User: How can an antibody grip a mostly helical surface where charged side chains, which favor water, lie beside greasy ones? My target is an addiction module antidote protein from Gammaproteobacteria.

Target: MTIRNVRHTHTEMLKDLNVAAEYLNEALEGDDPAVVLMALRNIAEAQEDGISGLAERASLGRESMYKMLSSSGNPKLSSFVKLMHGLGLKIQVQPDAAHASR

Starting Fv: VH: QVQLVQSGAEVKKPGSSVKVSCKASGGTLDDYAVSWVRQAPGQGLEYLGYIDPDEDIIRYNQKFKGRVTITADKSTSTAYMELSSLRSEDTAVYYCARHPLFSKFAFYDYYWGQGTMVTVSS VL: DVVMTQSPLSLPVTLGQPASISCRSSQSLVRSSGNSPLYWFQQRPGQSPRRLIYKASNRDSGVPDRFSGSGSGTDFTLKISRVEAEDVGVYYCMQNKNQPWTFGQGTKLEIK

Folding the sequences together gives this model.
Amino acid sequence: MTIRNVRHTHTEMLKDLNVAAEYLNEALEGDDPAVVLMALRNIAEAQEDGISGLAERASLGRESMYKMLSSSGNPKLSSFVKLMHGLGLKIQVQPDAAHASR
Amino acid sequence: QVQLVQSGAEVKKPGSSVKVSCKASGGTLDDYAVSWVRQAPGQGLEYLGYIDPDEDIIRYNQKFKGRVTITADKSTSTAYMELSSLRSEDTAVYYCARHPLFSKFAFYDYYWGQGTMVTVSS
Amino acid sequence: DVVMTQSPLSLPVTLGQPASISCRSSQSLVRSSGNSPLYWFQQRPGQSPRRLIYKASNRDSGVPDRFSGSGSGTDFTLKISRVEAEDVGVYYCMQNKNQPWTFGQGTKLEIK
């Protein structure tokens, strides 16, 4: 049987850094902070060393990590940057093509 | 195989409310969103909103401004849609649909319920 | 709101002939990944909708290969290479890039 539970397949796919980046970028394009935080939680949960290991790599406290990623979280810019570096991700900006078509 | 089973047809008076259920049988709502879509007789499809039960994320079409409430119960794999202050133009078949939220996972199943006819008449 | 405009709205087709349905969005549907969150649904008479195509050109499981989707940006097309009797129904395009998610008006395909 090759059909898998969506949750299991999501977790395995998000271990691939390129997939995680594409997934997070899609969330960011949606302009919905709650969806962005959901994407980050799912990526963090997929980490081989768990959320505790990710917190260490990002130089963030474990409790601070959980609070930041909660559905009501509002991470500081500095914490978001540290999280990106801990994940091995890079932040880049591009002009919004949809703006040009107005 | 997953089936989305909706509650039965309803006849309602203007000004009342209706609550439609959508149960995932033979499967789960985990890792999926549930959307609600309606179809007035002889008309096209109109999106109402969605819920992602895992993250308790709920988004509504602003056209329905405060009249629609979408909820879910993960323990019973059931989503609900409530529409209040009913009007005759709310007469429609109401569908639920379970689907992945993100396009990266769009290759997974997209299932629709059988529909629930809601008739609003005086 | 992103307006999805289908043409034609009524499509009588001779059995065994090709059919083509156009869907145009009022805004570009391209994400930074290059994919287009544009979907095609089929609704046979008296039935619930069924997904045919996801991300503009990917055929869903169990959909016959006579169905194909193409396009990007604002212009999308669903083609049926040889129409069969079971293809009768209404076809909808849908976008889920921007809330609220919106459908086209539908194209009613019927055998003439």
């Amino acid at each position: 049987m090759t059909i898998r539970n969506v949750r299991h397949t999501h977790t395995e796919m998000l271990k691939d850094l390129n997939v995680a980046a594409e997934y997070l970028n899609e969330a960011l394009e949606g302009d919905d902070p709650a969806v962005v935080l959901m994407a980050l939680r799912n990526i963090a949960e997929a980490q081989e060393d768990g959320i505790s290991g990710l917190a260490e790599r990002a130089s963030l406290g474990r409790e601070s990590m959980y609070k930041m990623l909660s559905s009501s979280g509002n991470p500081k810019l500095s914490s978001f940057v540290k999280l990106m570096h801990g994940l091995g991700l890079k932040i880049q900006v591009q002009p919004d093509a949809a703006h040009a078509s107005r | 195989q997953v089936q989305l089973v909706q509650s039965g047809a309803e006849v309602k008076k203007p000004g009342s409310s209706v609550k439609v259920s959508c149960k995932a049988s033979g499967g789960t709502l985990d890792d999926y969103a549930v959307s609600w879509v309606r179809q007035a007789p002889g008309q096209g499809l109109e999106y109402l909103g969605y819920i992602d039960p895992d993250e308790d994320i709920i988004r509504y079409n602003q056209k329905f401004k405060g009249r629609v409430t979408i909820t879910a119960d993960k323990s019973t794999s059931t989503a609900y849609m409530e529409l209040s202050s009913l009007r005759s133009e709310d007469t429609a078949v109401y569908y639920c649909a379970r689907h992945p939220l993100f396009s990266k996972f769009a290759f997974y199943d997209y299932y629709w319920g059988q529909g629930t006819m809601v008739t609003v008449s005086s | 709101d992103v307006v999805m405009t289908q043409s034609p709205l009524s499509l009588p087709v001779t059995l065994g002939q090709p059919a083509s349905i156009s869907c145009r969005s009022s805004q570009s549907l391209v994400r930074s990944s290059g994919n287009s969150p544009l979907y095609w649904f089929q609704q046979r008479p008296g039935q619930s909708p069924r997904r045919l195509i996801y991300k503009a050109s990917n055929r869903d499981s169990g959909v016959p290969d006579r169905f194909s989707g193409s396009g990007s940006g604002t212009d999308f097309t669903l083609k049926i290479s040889r129409v069969e009797a079971e293809d009768v129904g209404v076809y909808y395009c849908m976008q889920n890039k921007n809330q609220p998610w919106t459908f086209g008006q539908g194209t009613k395909l019927e055998i003439k």

Expert: It must cover nonpolar surface while giving buried polar groups partners. Every structure here is computed, so each binding effect is a prediction rather than a measurement. Numbering is sequential along each chain. Binder residues carry VH or VL, and the rest are the target's. The baseline is the best design so far.

User: VH D31 touches V6 and salt-bridges R7, while VH F105 lies against H10, M13 and Y23. Does VH D31->Y + VH F105->R retain less affinity than the baseline?

Expert: No, predicted affinity is about the same. The pose shifts, with tyrosine meeting V6, R7 and H10 and arginine pairing with E22. VH D30 takes over the R7 bridge, perhaps compensating.

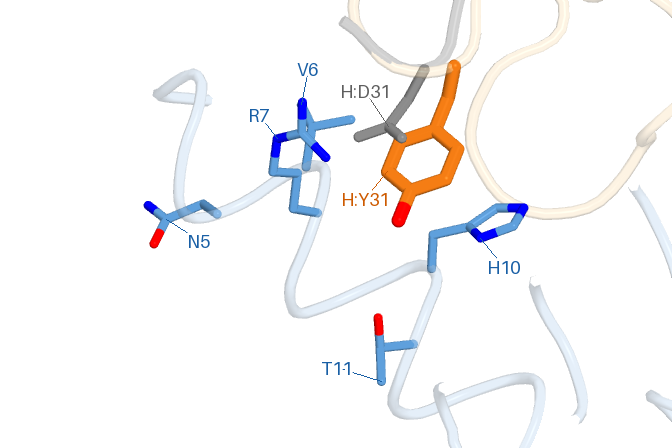
VH D31->Y near V6, R7 and H10, with the old side chain gray, the new orange and target residues blue. Dashes in these pictures mark polar contacts in a single prediction; some don't hold up in repeat predictions, and the text doesn't count them.

User: VH R59 pairs with D32, and the VH S103 backbone hydrogen-bonds to E26. Does VH R59->G + VH S103->D weaken or strengthen the grip?

Expert: Neither, the modelled grip is essentially unchanged. The D32 bridge goes, and aspartate keeps the backbone bond despite facing a like charge. A new bond from VL N35 to E22 may offset the costs.

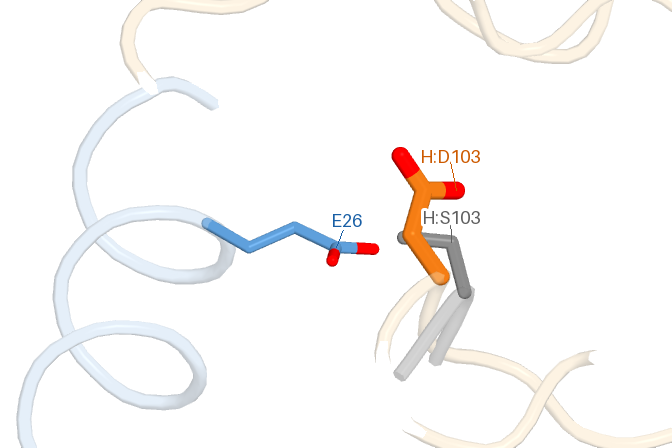
VH S103->D beside E26.

User: VH D31 bridges to R7, and VH Y32 rests on V6. Is VH D31->N + VH Y32->N likely to gain or lose affinity?

Expert: Likely neither, as predicted affinity holds. VH N31 touches V6 and R7 without the bridge, and VH N32 only grazes V6, suggesting neither original side chain is essential.

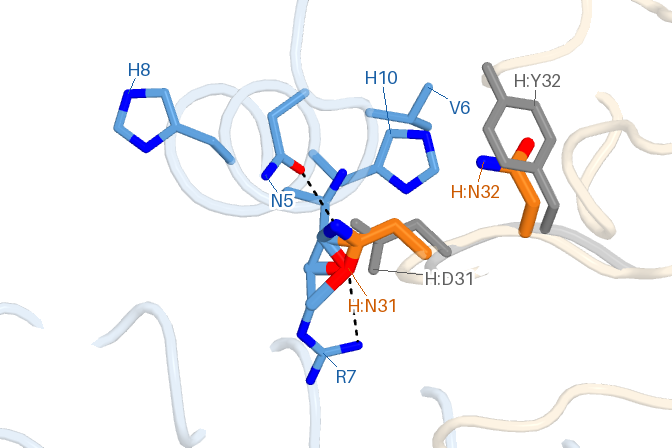
VH D31->N + VH Y32->N near V6 and R7.

User: VH F105 contacts H10, M13 and Y23, and VH Y108 contacts T9 and H10. If the baseline acquires VH F105->W + VH Y108->R, which way does binding move?

Expert: Probably nowhere, as the prediction stays flat. Tryptophan adds L14, while arginine moves to V6. A gain and a loss may cancel.

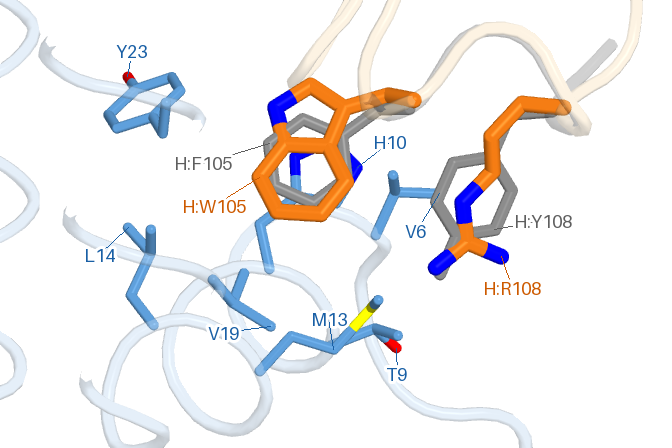
VH F105->W + VH Y108->R among V6, H10, M13, L14 and Y23.

User: VH I57 covers A34, V35 and M38, and VH F107 touches M13. Is VH I57->V + VH F107->M bad news for binding?

Expert: Neither good nor bad, by prediction. Valine keeps only M38 and methionine finds no lasting partner, but VH D52 now reaches M38. The lost contacts seem dispensable.

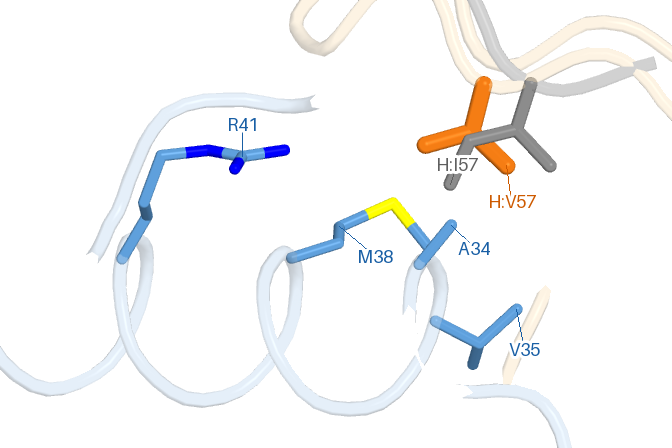
VH I57->V near A34, V35 and M38.

User: VH D31 pairs with R7, and VH F105 sits against H10, M13 and Y23. Does VH D31->R + VH F105->S retain less affinity?

Expert: Yes, it is predicted to retain less. No reliable pose emerges, so contacts cannot explain why. Arginine might repel R7, or serine might be too small to replace the ring.

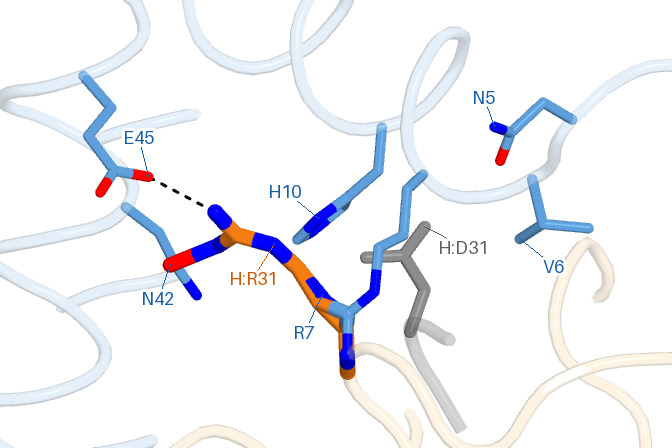
VH D31->R near V6, R7 and H10.

User: VH D31 contacts V6 and R7, while VH K104 touches V19 and salt-bridges E22. Does VH D31->N + VH K104->L weaken or strengthen the grip?

Expert: It strengthens the predicted grip, and this candidate becomes the baseline. Asparagine touches V6, R7 and H10. Leucine lies against E22 and Y23, its backbone bonding to E26. Nonpolar packing may outweigh two lost salt bridges, though neither substitution is tested alone.

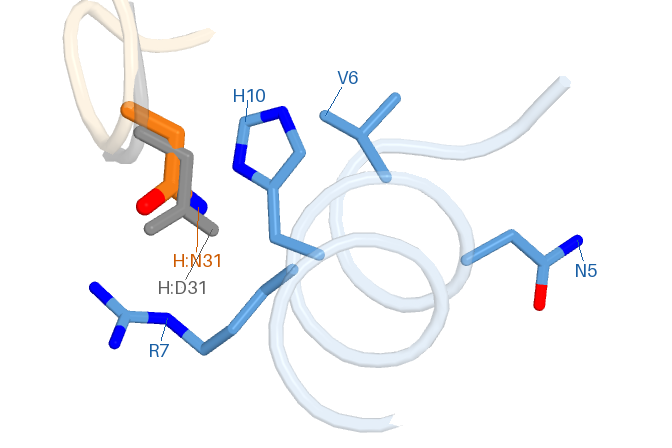
VH D31->N beside V6, R7 and H10.

User: VH N31 now touches V6, R7 and H10, while VH E55 touches M38 and pairs with R41. Is VH N31->G + VH E55->Y likely to gain or lose affinity?

Expert: It is predicted to gain, and both substitutions carry forward. Glycine largely lets go, tyrosine rests on M38 and hydrogen-bonds to N42, and VH L101 reaches M38. Better cover of that methionine may help, but glycine could contribute too.

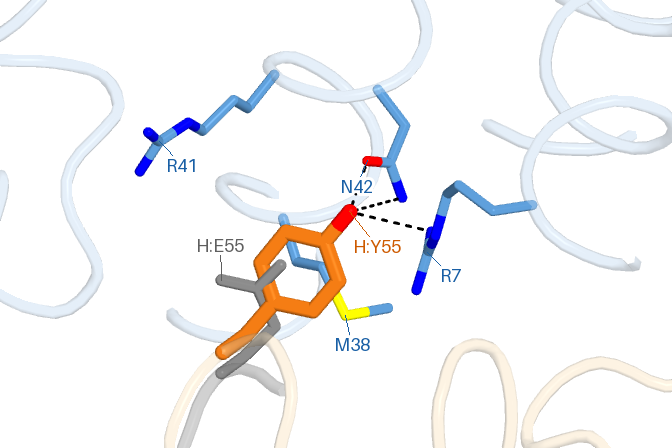
VH E55->Y near M38, R41 and N42.

User: VH R59 pairs with D32, and VL R31 with E26. With VH R59->S + VL R31->N, where does binding move?

Expert: Probably nowhere, as computed binding stays level. Both bridges vanish, and asparagine merely brushes E29. Such pairs may barely repay the cost of shedding water.

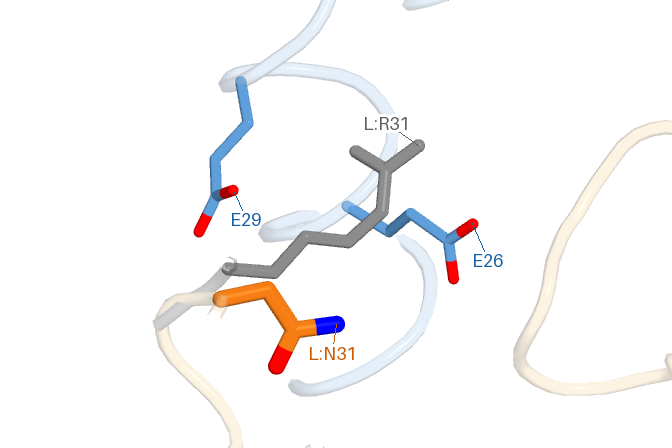
VL R31->N near E26 and E29.

User: VH Y108 touches V6 and T9, and VL S32 hydrogen-bonds to E29. Is VH Y108->W + VL S32->H bad news?

Expert: No, the predicted effect is neutral. Tryptophan adds M1 and H10, while histidine keeps only the backbone bond to E29, possibly an even trade.

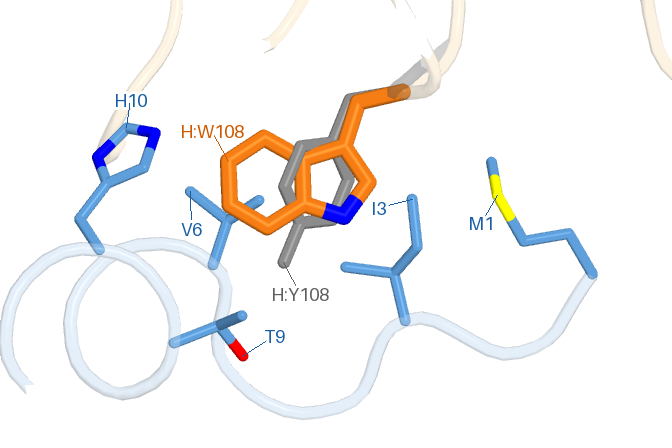
VH Y108->W among M1, V6, T9 and H10.

User: VH I57 covers A34, V35 and M38, and VL N35 skims E22. Does VH I57->F + VL N35->R retain less affinity?

Expert: Yes, predicted affinity falls. Phenylalanine keeps the same partners and arginine finds none, while VH F102 loses M38 and VL S33 loses E22. The extra bulk may displace these neighbors.

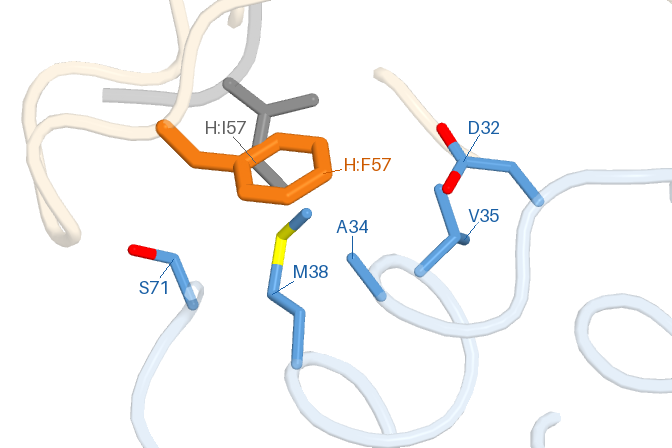
VH I57->F against A34, V35 and M38.

User: VH Y55 engages M38 and N42, and VH R59 pairs with D32. Does VH Y55->L + VH R59->L weaken or strengthen the grip?

Expert: It weakens the modelled grip. VH L55 hardly reaches M38 or R41, and the N42 bond and D32 bridge disappear. Earlier candidates tolerate losing that bridge, so tyrosine's removal is the likelier cause.

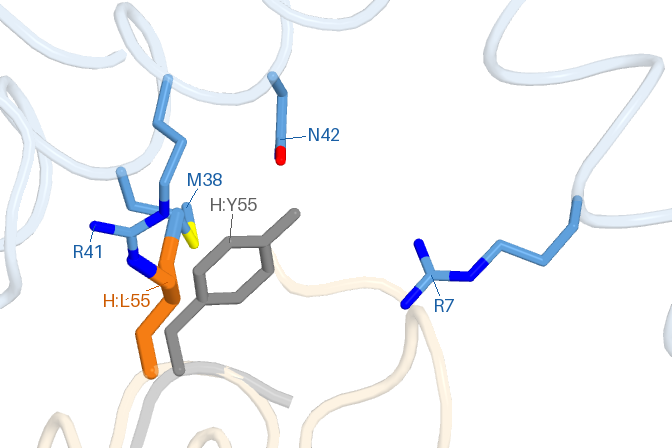
VH Y55->L near M38, R41 and N42.

User: Neither VH P100 nor VL P100 holds a steady target contact. Is VH P100->A + VL P100->R likely to gain or lose affinity?

Expert: A gain is predicted, making this the baseline. Alanine stays out of contact, while arginine hydrogen-bonds to the G30 backbone. VL Q27, VL S33 and VL K97 pick up A98, E22 and E29 respectively, though VL S32 releases E29. Replacing rigid prolines may let the loops resettle, but the two effects cannot be separated.

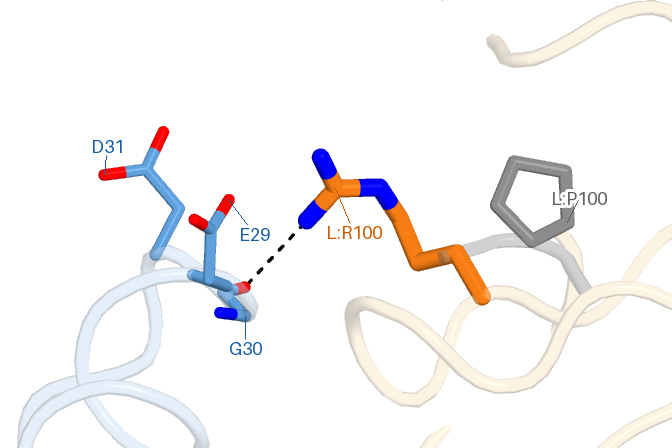
VL P100->R near E29, G30 and D31, with the old binder overlaid on the new pose.

User: VH Y55 touches R7 and M38 and bonds to N42, while VL R31 pairs with E26. With VH Y55->D + VL R31->Q, which way does binding go?

Expert: It is expected to stay flat. Aspartate keeps M38 and bridges to R41, glutamine nearly leaves E26, and VL S32 bonds to N25. The new polar links may replace the old.

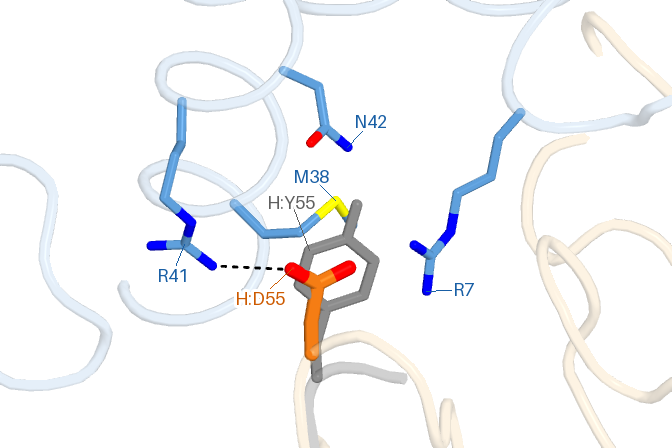
VH Y55->D among R7, M38, R41 and N42.

User: VL K97 pairs with E29, and VL Q99 bonds to the E26 backbone. Is VL K97->R + VL Q99->Y bad news?

Expert: Neither good nor bad, in the prediction. Arginine pairs with D96 instead, tyrosine lies on G30 and V35, and VL S32 regains E29, apparently a balanced exchange.

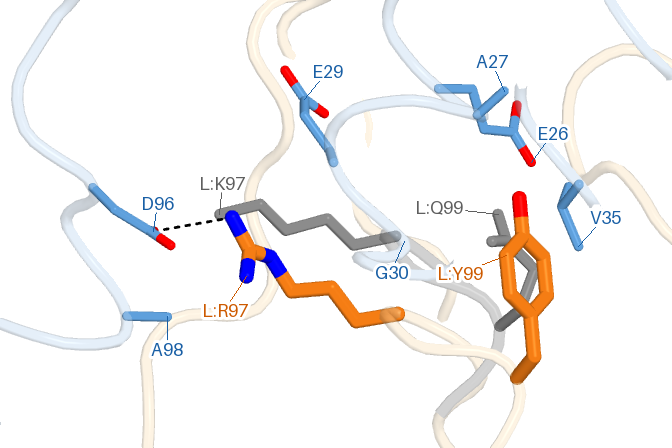
VL K97->R + VL Q99->Y near E29, G30, V35 and D96.

User: VH F102 nestles among Y23, E26, A27, V35 and M38, and VL R100 bonds to G30. Does VH F102->Y + VL R100->Y retain less affinity?

Expert: Yes, computed affinity drops. VH Y102 loses V35 and M38, and VL Y100 makes no lasting contact. A hydroxyl may suit that greasy patch poorly, though losing the G30 bond could also matter.

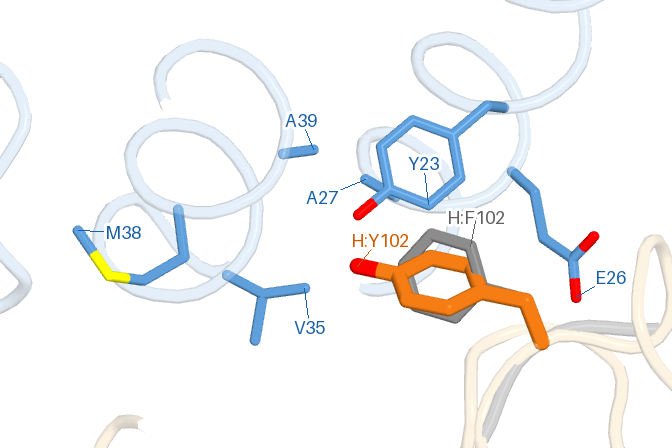
VH F102->Y among Y23, E26, A27, V35 and M38.

User: Which design is best overall?

Expert: The one carrying VH D31->G + VH E55->Y + VH P100->A + VH K104->L + VL P100->R. Its predicted binding is far better than the start's, with moderate confidence in the interface.

Its sequence: VH: QVQLVQSGAEVKKPGSSVKVSCKASGGTLDGYAVSWVRQAPGQGLEYLGYIDPDYDIIRYNQKFKGRVTITADKSTSTAYMELSSLRSEDTAVYYCARHALFSLFAFYDYYWGQGTMVTVSS VL: DVVMTQSPLSLPVTLGQPASISCRSSQSLVRSSGNSPLYWFQQRPGQSPRRLIYKASNRDSGVPDRFSGSGSGTDFTLKISRVEAEDVGVYYCMQNKNQRWTFGQGTKLEIK

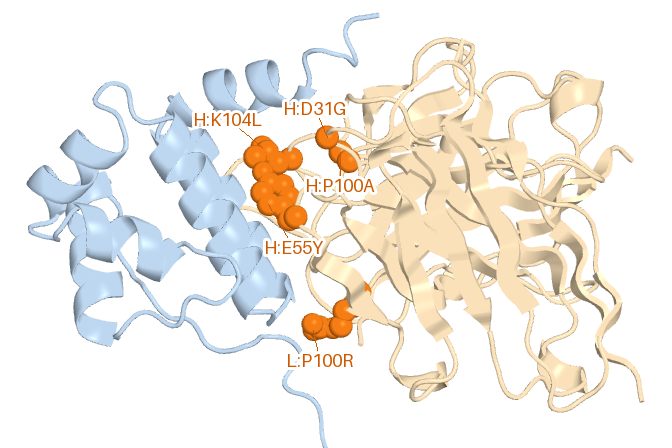
The whole complex, with the target pale blue, the binder pale orange and side chains differing from the start as orange spheres.

User: What does this target want from a binder?

Expert: The predictions favor a nonpolar center, with VH F102, VH L104 and VH F105 around Y23 and a modest aliphatic residue at VH 57 beside M38. VH 55 seems to need both M38 contact and a polar partner, as tyrosine or an acid provides. They also favor alanine at VH 100 together with arginine at VL 100, which reaches the G30 backbone. Salt bridges from VH 31, VH 59 and VL 31 appear negotiable.

The predictions disfavor arginine at VH 31 with serine at VH 105, added bulk at VH 57 and VL 35, leucines at VH 55 and VH 59, and tyrosines at VH 102 and VL 100. Each warning rests on a pair, so blame for either member remains an inference.